Shaping an antibody against a winged helix-turn-helix domain

How do you grip a surface that mixes exposed aromatic rings, charged side chains and glycines with no side chain to hold? That is the problem posed by this winged helix-turn-helix domain-containing protein from Bacteroidales. All structures and binding effects here are computational predictions rather than laboratory measurements.

Target: MESKLIGIIGENAGVVWRFLNASSSEKFSFEQLKKGTKLKNDELYAAIGWLARENKIQIEENGSKASYSAIEFYF

Starting antibody Fv: VH: EVKLEESGGGLVQPGRSMKLSCVASGFDFSSSYMNWVRQSPEKGLEWIAQILPKSQANETYYSDSVKGRFTISRDDSKSSVYLQMKNLRSEDMGIYYCTWVNYDDINWGQGTSVTVSS VL: DVVMTQTPLSLPVSLGDQASISCRSSQSVVNSNGDNWVHWYLQKPGQSPKLLIHRVSNRASGVPDRFSGSGSGTDFTLKISRVEAEDLGVYFCSQGLKIPVTFGGGTKLELK

Modelled complex:
Amino acid sequence: MESKLIGIIGENAGVVWRFLNASSSEKFSFEQLKKGTKLKNDELYAAIGWLARENKIQIEENGSKASYSAIEFYF
Amino acid sequence: EVKLEESGGGLVQPGRSMKLSCVASGFDFSSSYMNWVRQSPEKGLEWIAQILPKSQANETYYSDSVKGRFTISRDDSKSSVYLQMKNLRSEDMGIYYCTWVNYDDINWGQGTSVTVSS
Amino acid sequence: DVVMTQTPLSLPVSLGDQASISCRSSQSVVNSNGDNWVHWYLQKPGQSPKLLIHRVSNRASGVPDRFSGSGSGTDFTLKISRVEAEDLGVYFCSQGLKIPVTFGGGTKLELK
């Protein structure tokens, strides 16, 4: 695992988080996130995984579909 | 074992500057929210500043009482957070705590004392 | 700013007593996911604050089950079922949902 790829994933996590945080009360589908962030599938999944590990993203599953939202807190 | 160790406090005259440091260990520093919180007899616990992780663009937030005078920064390679305090006032006097915050936990350092006296 | 108001300011007890401390927020501190972002801390004499309970009712690691938290909306309560000597000190609440982060004024739990 190269440090350059880790850096890119972290930056993409920032892009996803900023998109979610701009409308923190909204829930988005994967396709809506992809459209809004302009990330490719693999880039978006990795960014979501990073945020999920940090407890910064809420993932709700409704059947076969998932919705994504920011977990909003400061302290 | 989570440890937070503040340093850099002491006696300072009004109008002067001081820089606090906090060195952390025992957790994933790079994913953490880092804060400074001060405690005084007059105002109790008062949140001062926060810096977010890289995954949240290292965004910073400040209390209104310190905006424009204090700067929070972090160095993930040294697991350290800093508070640069300029134009200190008597109202800034207190014990300054470094805090580590995540979803499930909040850890406080032992504090470093700041005395602002003419 | 969200004001966190604690009552009582001082709570004298005997060891073994049940104790109850109230914290009220001036605004809702519920995030979009339905979680109330209120925490409780204990500061023992000469020490820094330590987390007891996060997000209303979740005990931090190592915190005995005689500590419990409850509440929702703007009203939150910390209870100690049987006070022990090690529980004495000042209890603080906080909200961490809105900037600026704010703390209650503290409740001193002390022996009668």

Numbering runs sequentially along each chain, not by an antibody scheme. Each candidate is built from the current lead and compared with it.

1. The substitutions are heavy-chain Q to F at position 56 and light-chain H to V at position 39. The glutamine rests against target W17 and K56, while the histidine hydrogen-bonds to the backbone of target F75. The pair is predicted to reduce affinity and is dropped. No reliable pose emerges. Both replacements remove polar groups, but either could be responsible.

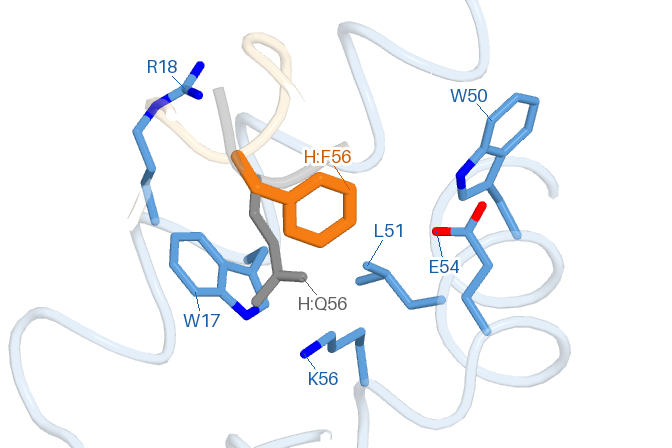
Heavy-chain Q to F at position 56 near target W17 and K56, with the old side chain gray, the new one orange and target residues blue. In every panel, a dashed line is a polar contact in that particular model; the text counts only contacts that most of the models share.

2. Heavy-chain N to I at position 35 comes with K to F at position 54. The asparagine touches target F75, and the lysine has no steady partner. For predicted binding, this is beneficial, and it becomes the current lead. The isoleucine still meets F75, and the phenylalanine lies across target G7, G10 and E11. Glycines leave a helix face open to a flat ring, which may help, though the substitutions share the credit.

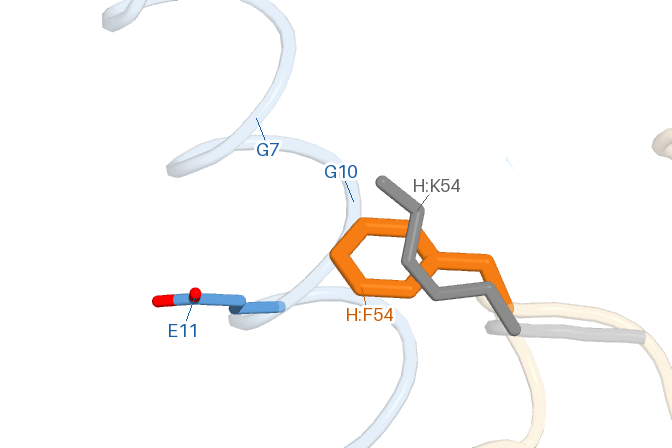
Heavy-chain K to F at position 54 beside target G7, G10 and E11.

3. Heavy-chain Y to E at position 33 replaces a ring that contacts target K56, F73 and Y74 and hydrogen-bonds to the F73 backbone. Modelled binding suffers, so the current lead stands. The pose is uncertain; with the loops otherwise unchanged, glutamate may not make up for the lost packing.

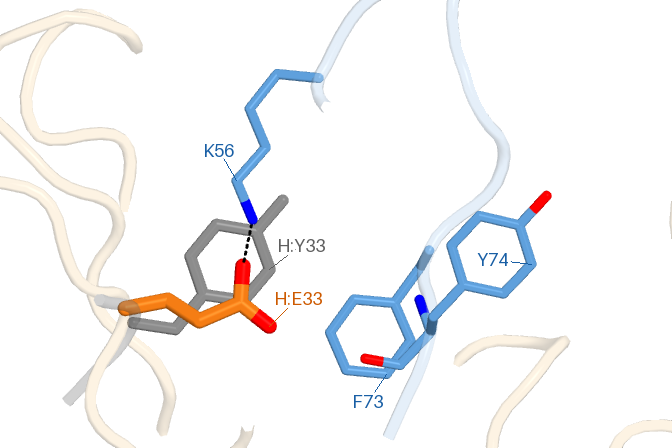
Heavy-chain Y to E at position 33 with target K56, F73 and Y74.

4. This candidate has heavy-chain S to Y at position 55 and A to E at position 57. The serine sits against target W50, hydrogen-bonds to E54 and bonds backbone to backbone with G14; the alanine grazes G14 and R18. Affinity is predicted to fall sharply, and neither is kept. Without a dependable pose, crowding against the helices is only a guess.

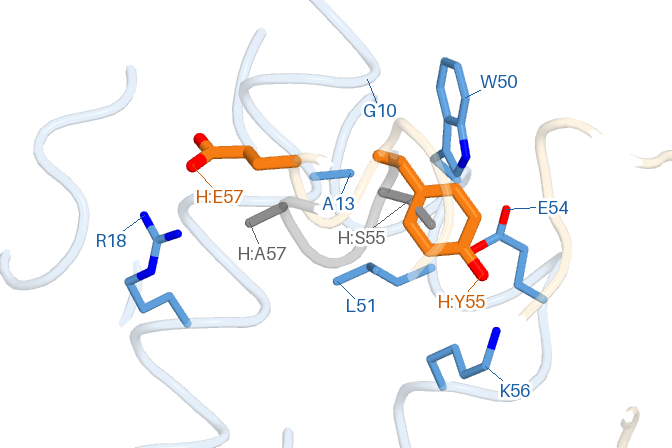
Heavy-chain S to Y at position 55 and A to E at position 57, overlaid on the earlier pose near target R18, W50 and E54.

5. Heavy-chain I to V at position 35 accompanies N to D at position 102. The isoleucine contacts target F75, and the asparagine brushes F73. The combination is harmful to computed binding and is set aside. Its pose is unresolved, but shorter reach or a new charge beside aromatic rings could explain the loss.

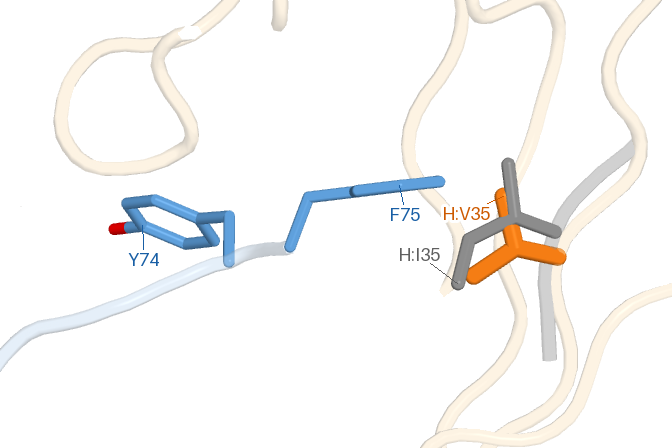
Heavy-chain I to V at position 35, overlaid on the earlier pose by target Y74 and F75.

6. Heavy-chain Y to E at position 33 returns, alongside P to A at position 53. The tyrosine contacts target K56, F73 and Y74, while the proline skims E54 and K56. Predicted binding improves greatly, making this the current lead. Both new residues hardly touch the target, but heavy-chain A57 now meets target R18, and light-chain S32 hydrogen-bonds to target E72. Since the glutamate alone hurt, removing proline probably matters, perhaps by letting CDR-H2 resettle.

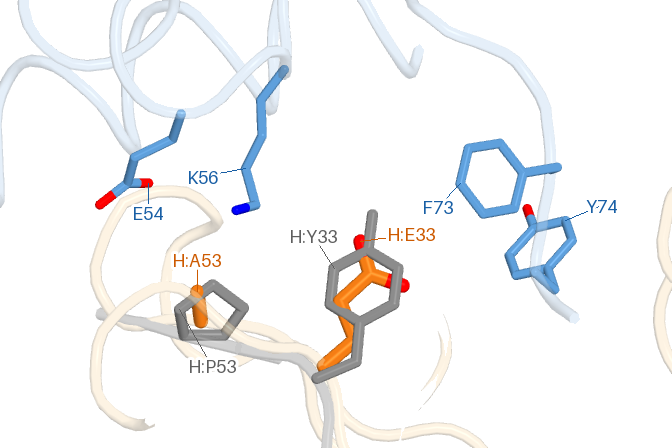
Heavy-chain Y to E at position 33 and P to A at position 53 with target E54, K56, F73 and Y74.

7. Heavy-chain S to R at position 31 is paired with light-chain I to V at position 99. The serine touches target E54 and makes a backbone hydrogen bond to K56; the isoleucine meets Y74. The pair is expected to weaken affinity greatly and is discarded. Those contacts survive, and arginine even adds a salt bridge to E54. However, the contacts with target R18 and E72 gained in candidate 6 disappear, suggesting a costly shift in fit.

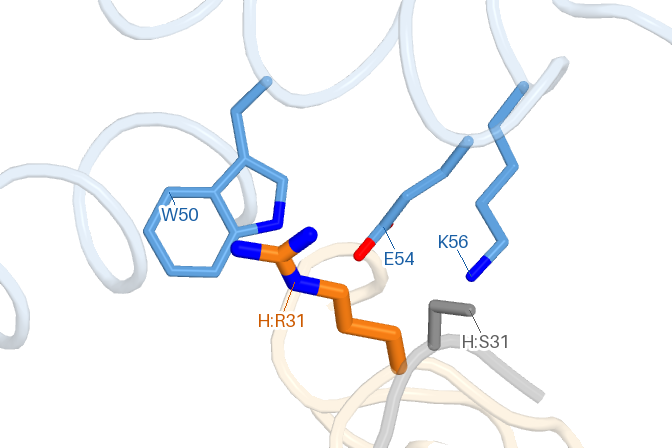
Heavy-chain S to R at position 31 near target W50, E54 and K56.

8. Light-chain V to G at position 101 removes a CDR-L3 side chain that presses on target F75. This benefits predicted binding and is carried forward. Glycine scarcely reaches F75, but heavy-chain W47 and Q50 now contact that ring, and heavy-chain L52 picks up target F73, while some other contacts fade. The extra room seems to let the target's aromatic tail reseat.

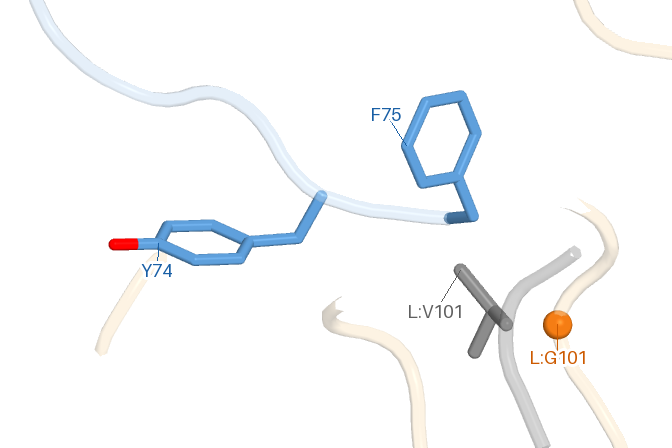
Light-chain V to G at position 101 beside target Y74 and F75.

9. The light-chain substitutions are W to F at position 37 and G to F at position 96. The tryptophan now leans on target Y74, and the glycine bonds backbone to backbone with F75. Computed binding suffers, so the current lead stays. The new rings contact Y74 and F75 respectively, but that backbone bond is lost, as is one from heavy-chain Q50 to target Y74. Added packing apparently cannot replace them.

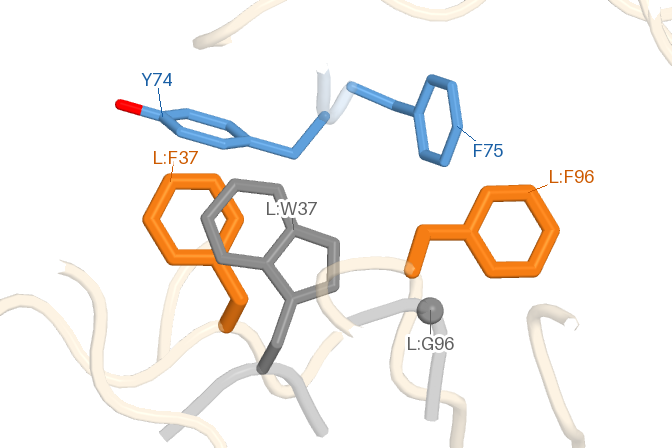
Light-chain G to F at position 96 and W to F at position 37 with target Y74 and F75.

10. Heavy-chain L to S at position 52 shortens a side chain touching target W17 and F73. It is predicted to reduce affinity sharply and is not retained. No clear pose results, but a small polar residue presumably cannot span two aromatic rings as leucine does.

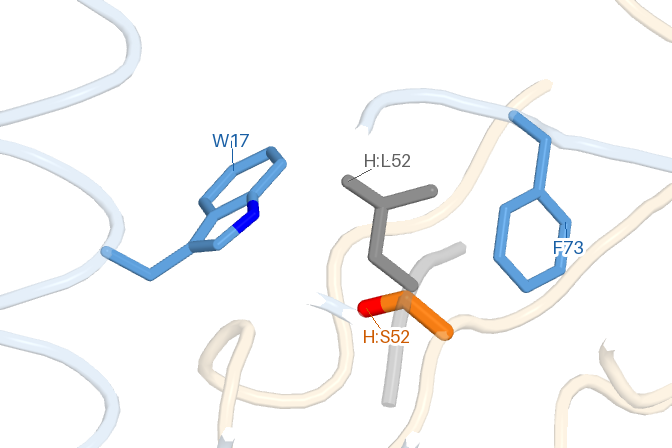
Heavy-chain L to S at position 52 with target W17 and F73.

11. Heavy-chain F to Q at position 54 joins S to V at position 55. The phenylalanine covers target G10, E11 and W50; the serine touches W50 and hydrogen-bonds to G14, E54 and K56. This is very harmful to modelled binding and is dropped. The pose is unreliable, though losing either the ring or the hydroxyl is a plausible cause.

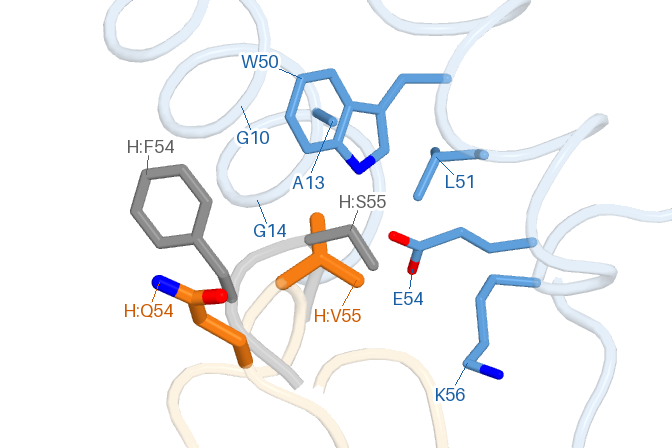
Heavy-chain S to V at position 55 and F to Q at position 54 near target G10, W50 and E54.

12. Next come heavy-chain S to K at position 55 and Q to F at position 56. The serine bonds to target G14, E54 and K56, and the glutamine contacts W17 and K56. Predicted binding suffers badly, and neither is kept. There is no trustworthy pose. Lysine could in principle pair with E54, but it may be too long for the space.

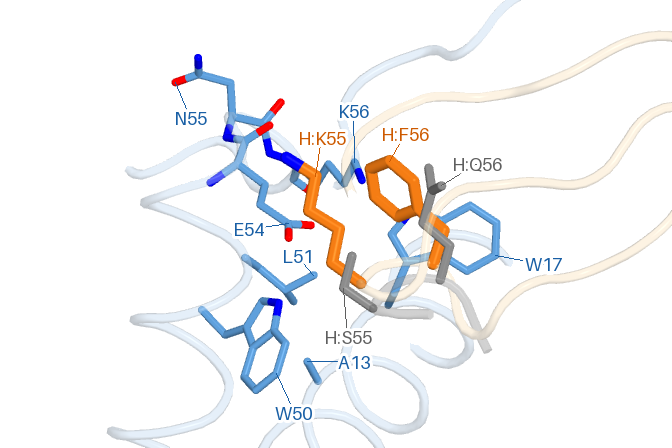
Heavy-chain S to K at position 55 and Q to F at position 56, overlaid on the earlier pose near target W17, E54 and K56.

13. Heavy-chain I to N at position 35 and F to K at position 54 restore the starting residues. The isoleucine contacts target F75, and the phenylalanine G10, E11 and W50. Affinity is predicted to drop steeply, so the current lead holds. No firm pose is found. The hydrophobic pair evidently still matters, though their separate contributions remain unknown.

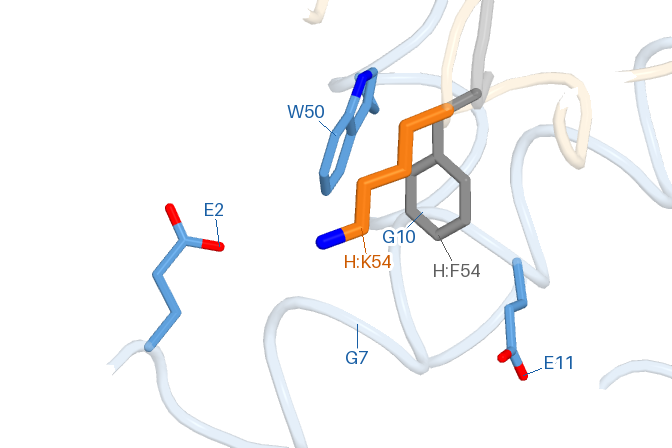
Heavy-chain F to K at position 54, overlaid on the earlier pose by target G10, E11 and W50.

14. Heavy-chain S to L at position 55 is combined with light-chain G to W at position 101. The serine lies against target W50 and bonds to G14, E54 and K56; the glycine just grazes F75. For computed binding, the pair is severely harmful and is rejected. The pose is undetermined, but either larger side chain could overfill its space.

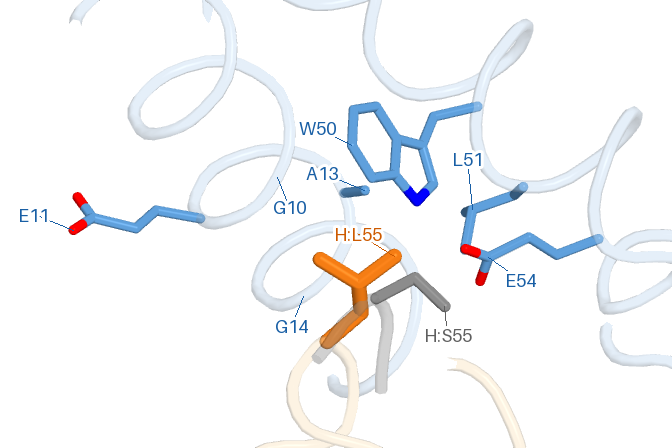
Heavy-chain S to L at position 55 near target G14, W50 and E54.

15. Heavy-chain I to D at position 35 comes with light-chain G to D at position 96. Both old residues meet target F75, by packing and by a backbone hydrogen bond respectively. Predicted binding suffers greatly, and both are dropped. No convincing pose appears; burying carboxylates around a phenyl ring is likely expensive.

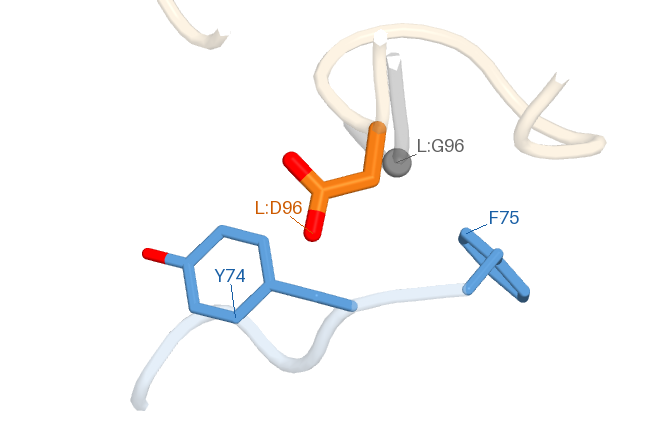
Light-chain G to D at position 96, overlaid on the earlier pose beside target Y74 and F75.

The best design is candidate 8, carrying heavy-chain E33, I35, A53 and F54 plus light-chain G101. It is predicted to bind far better than the start, with a confidently modelled interface.

Final sequence: VH: EVKLEESGGGLVQPGRSMKLSCVASGFDFSSSEMIWVRQSPEKGLEWIAQILAFSQANETYYSDSVKGRFTISRDDSKSSVYLQMKNLRSEDMGIYYCTWVNYDDINWGQGTSVTVSS VL: DVVMTQTPLSLPVSLGDQASISCRSSQSVVNSNGDNWVHWYLQKPGQSPKLLIHRVSNRASGVPDRFSGSGSGTDFTLKISRVEAEDLGVYFCSQGLKIPGTFGGGTKLELK

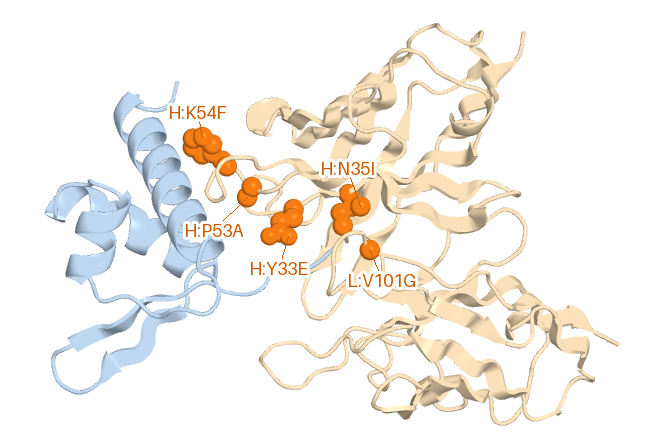
The final complex, with the target pale blue, the binder pale orange and side chains that differ from the start as orange spheres.

So what does this target want? Around its F75, the predictions favor a roomy hydrophobic pocket, with isoleucine at heavy-chain 35 and glycine at light-chain 96 and 101. Light-chain N31 and W37 hold target Y74, and light-chain S32 bonds to target E72.

Along the helices, they favor an aromatic at heavy-chain 54, leucine at 52, a small hydrogen-bonding serine at 55 and glutamine at 56, with heavy-chain E59 forming a salt bridge to target R18. Glutamate at heavy-chain 33 is favored only alongside alanine at 53.

They argue against bulk at heavy-chain 55, charge around target F75, and trading established hydrogen bonds for extra packing or a new salt bridge. These warnings come from paired substitutions, so individual blame remains an inference.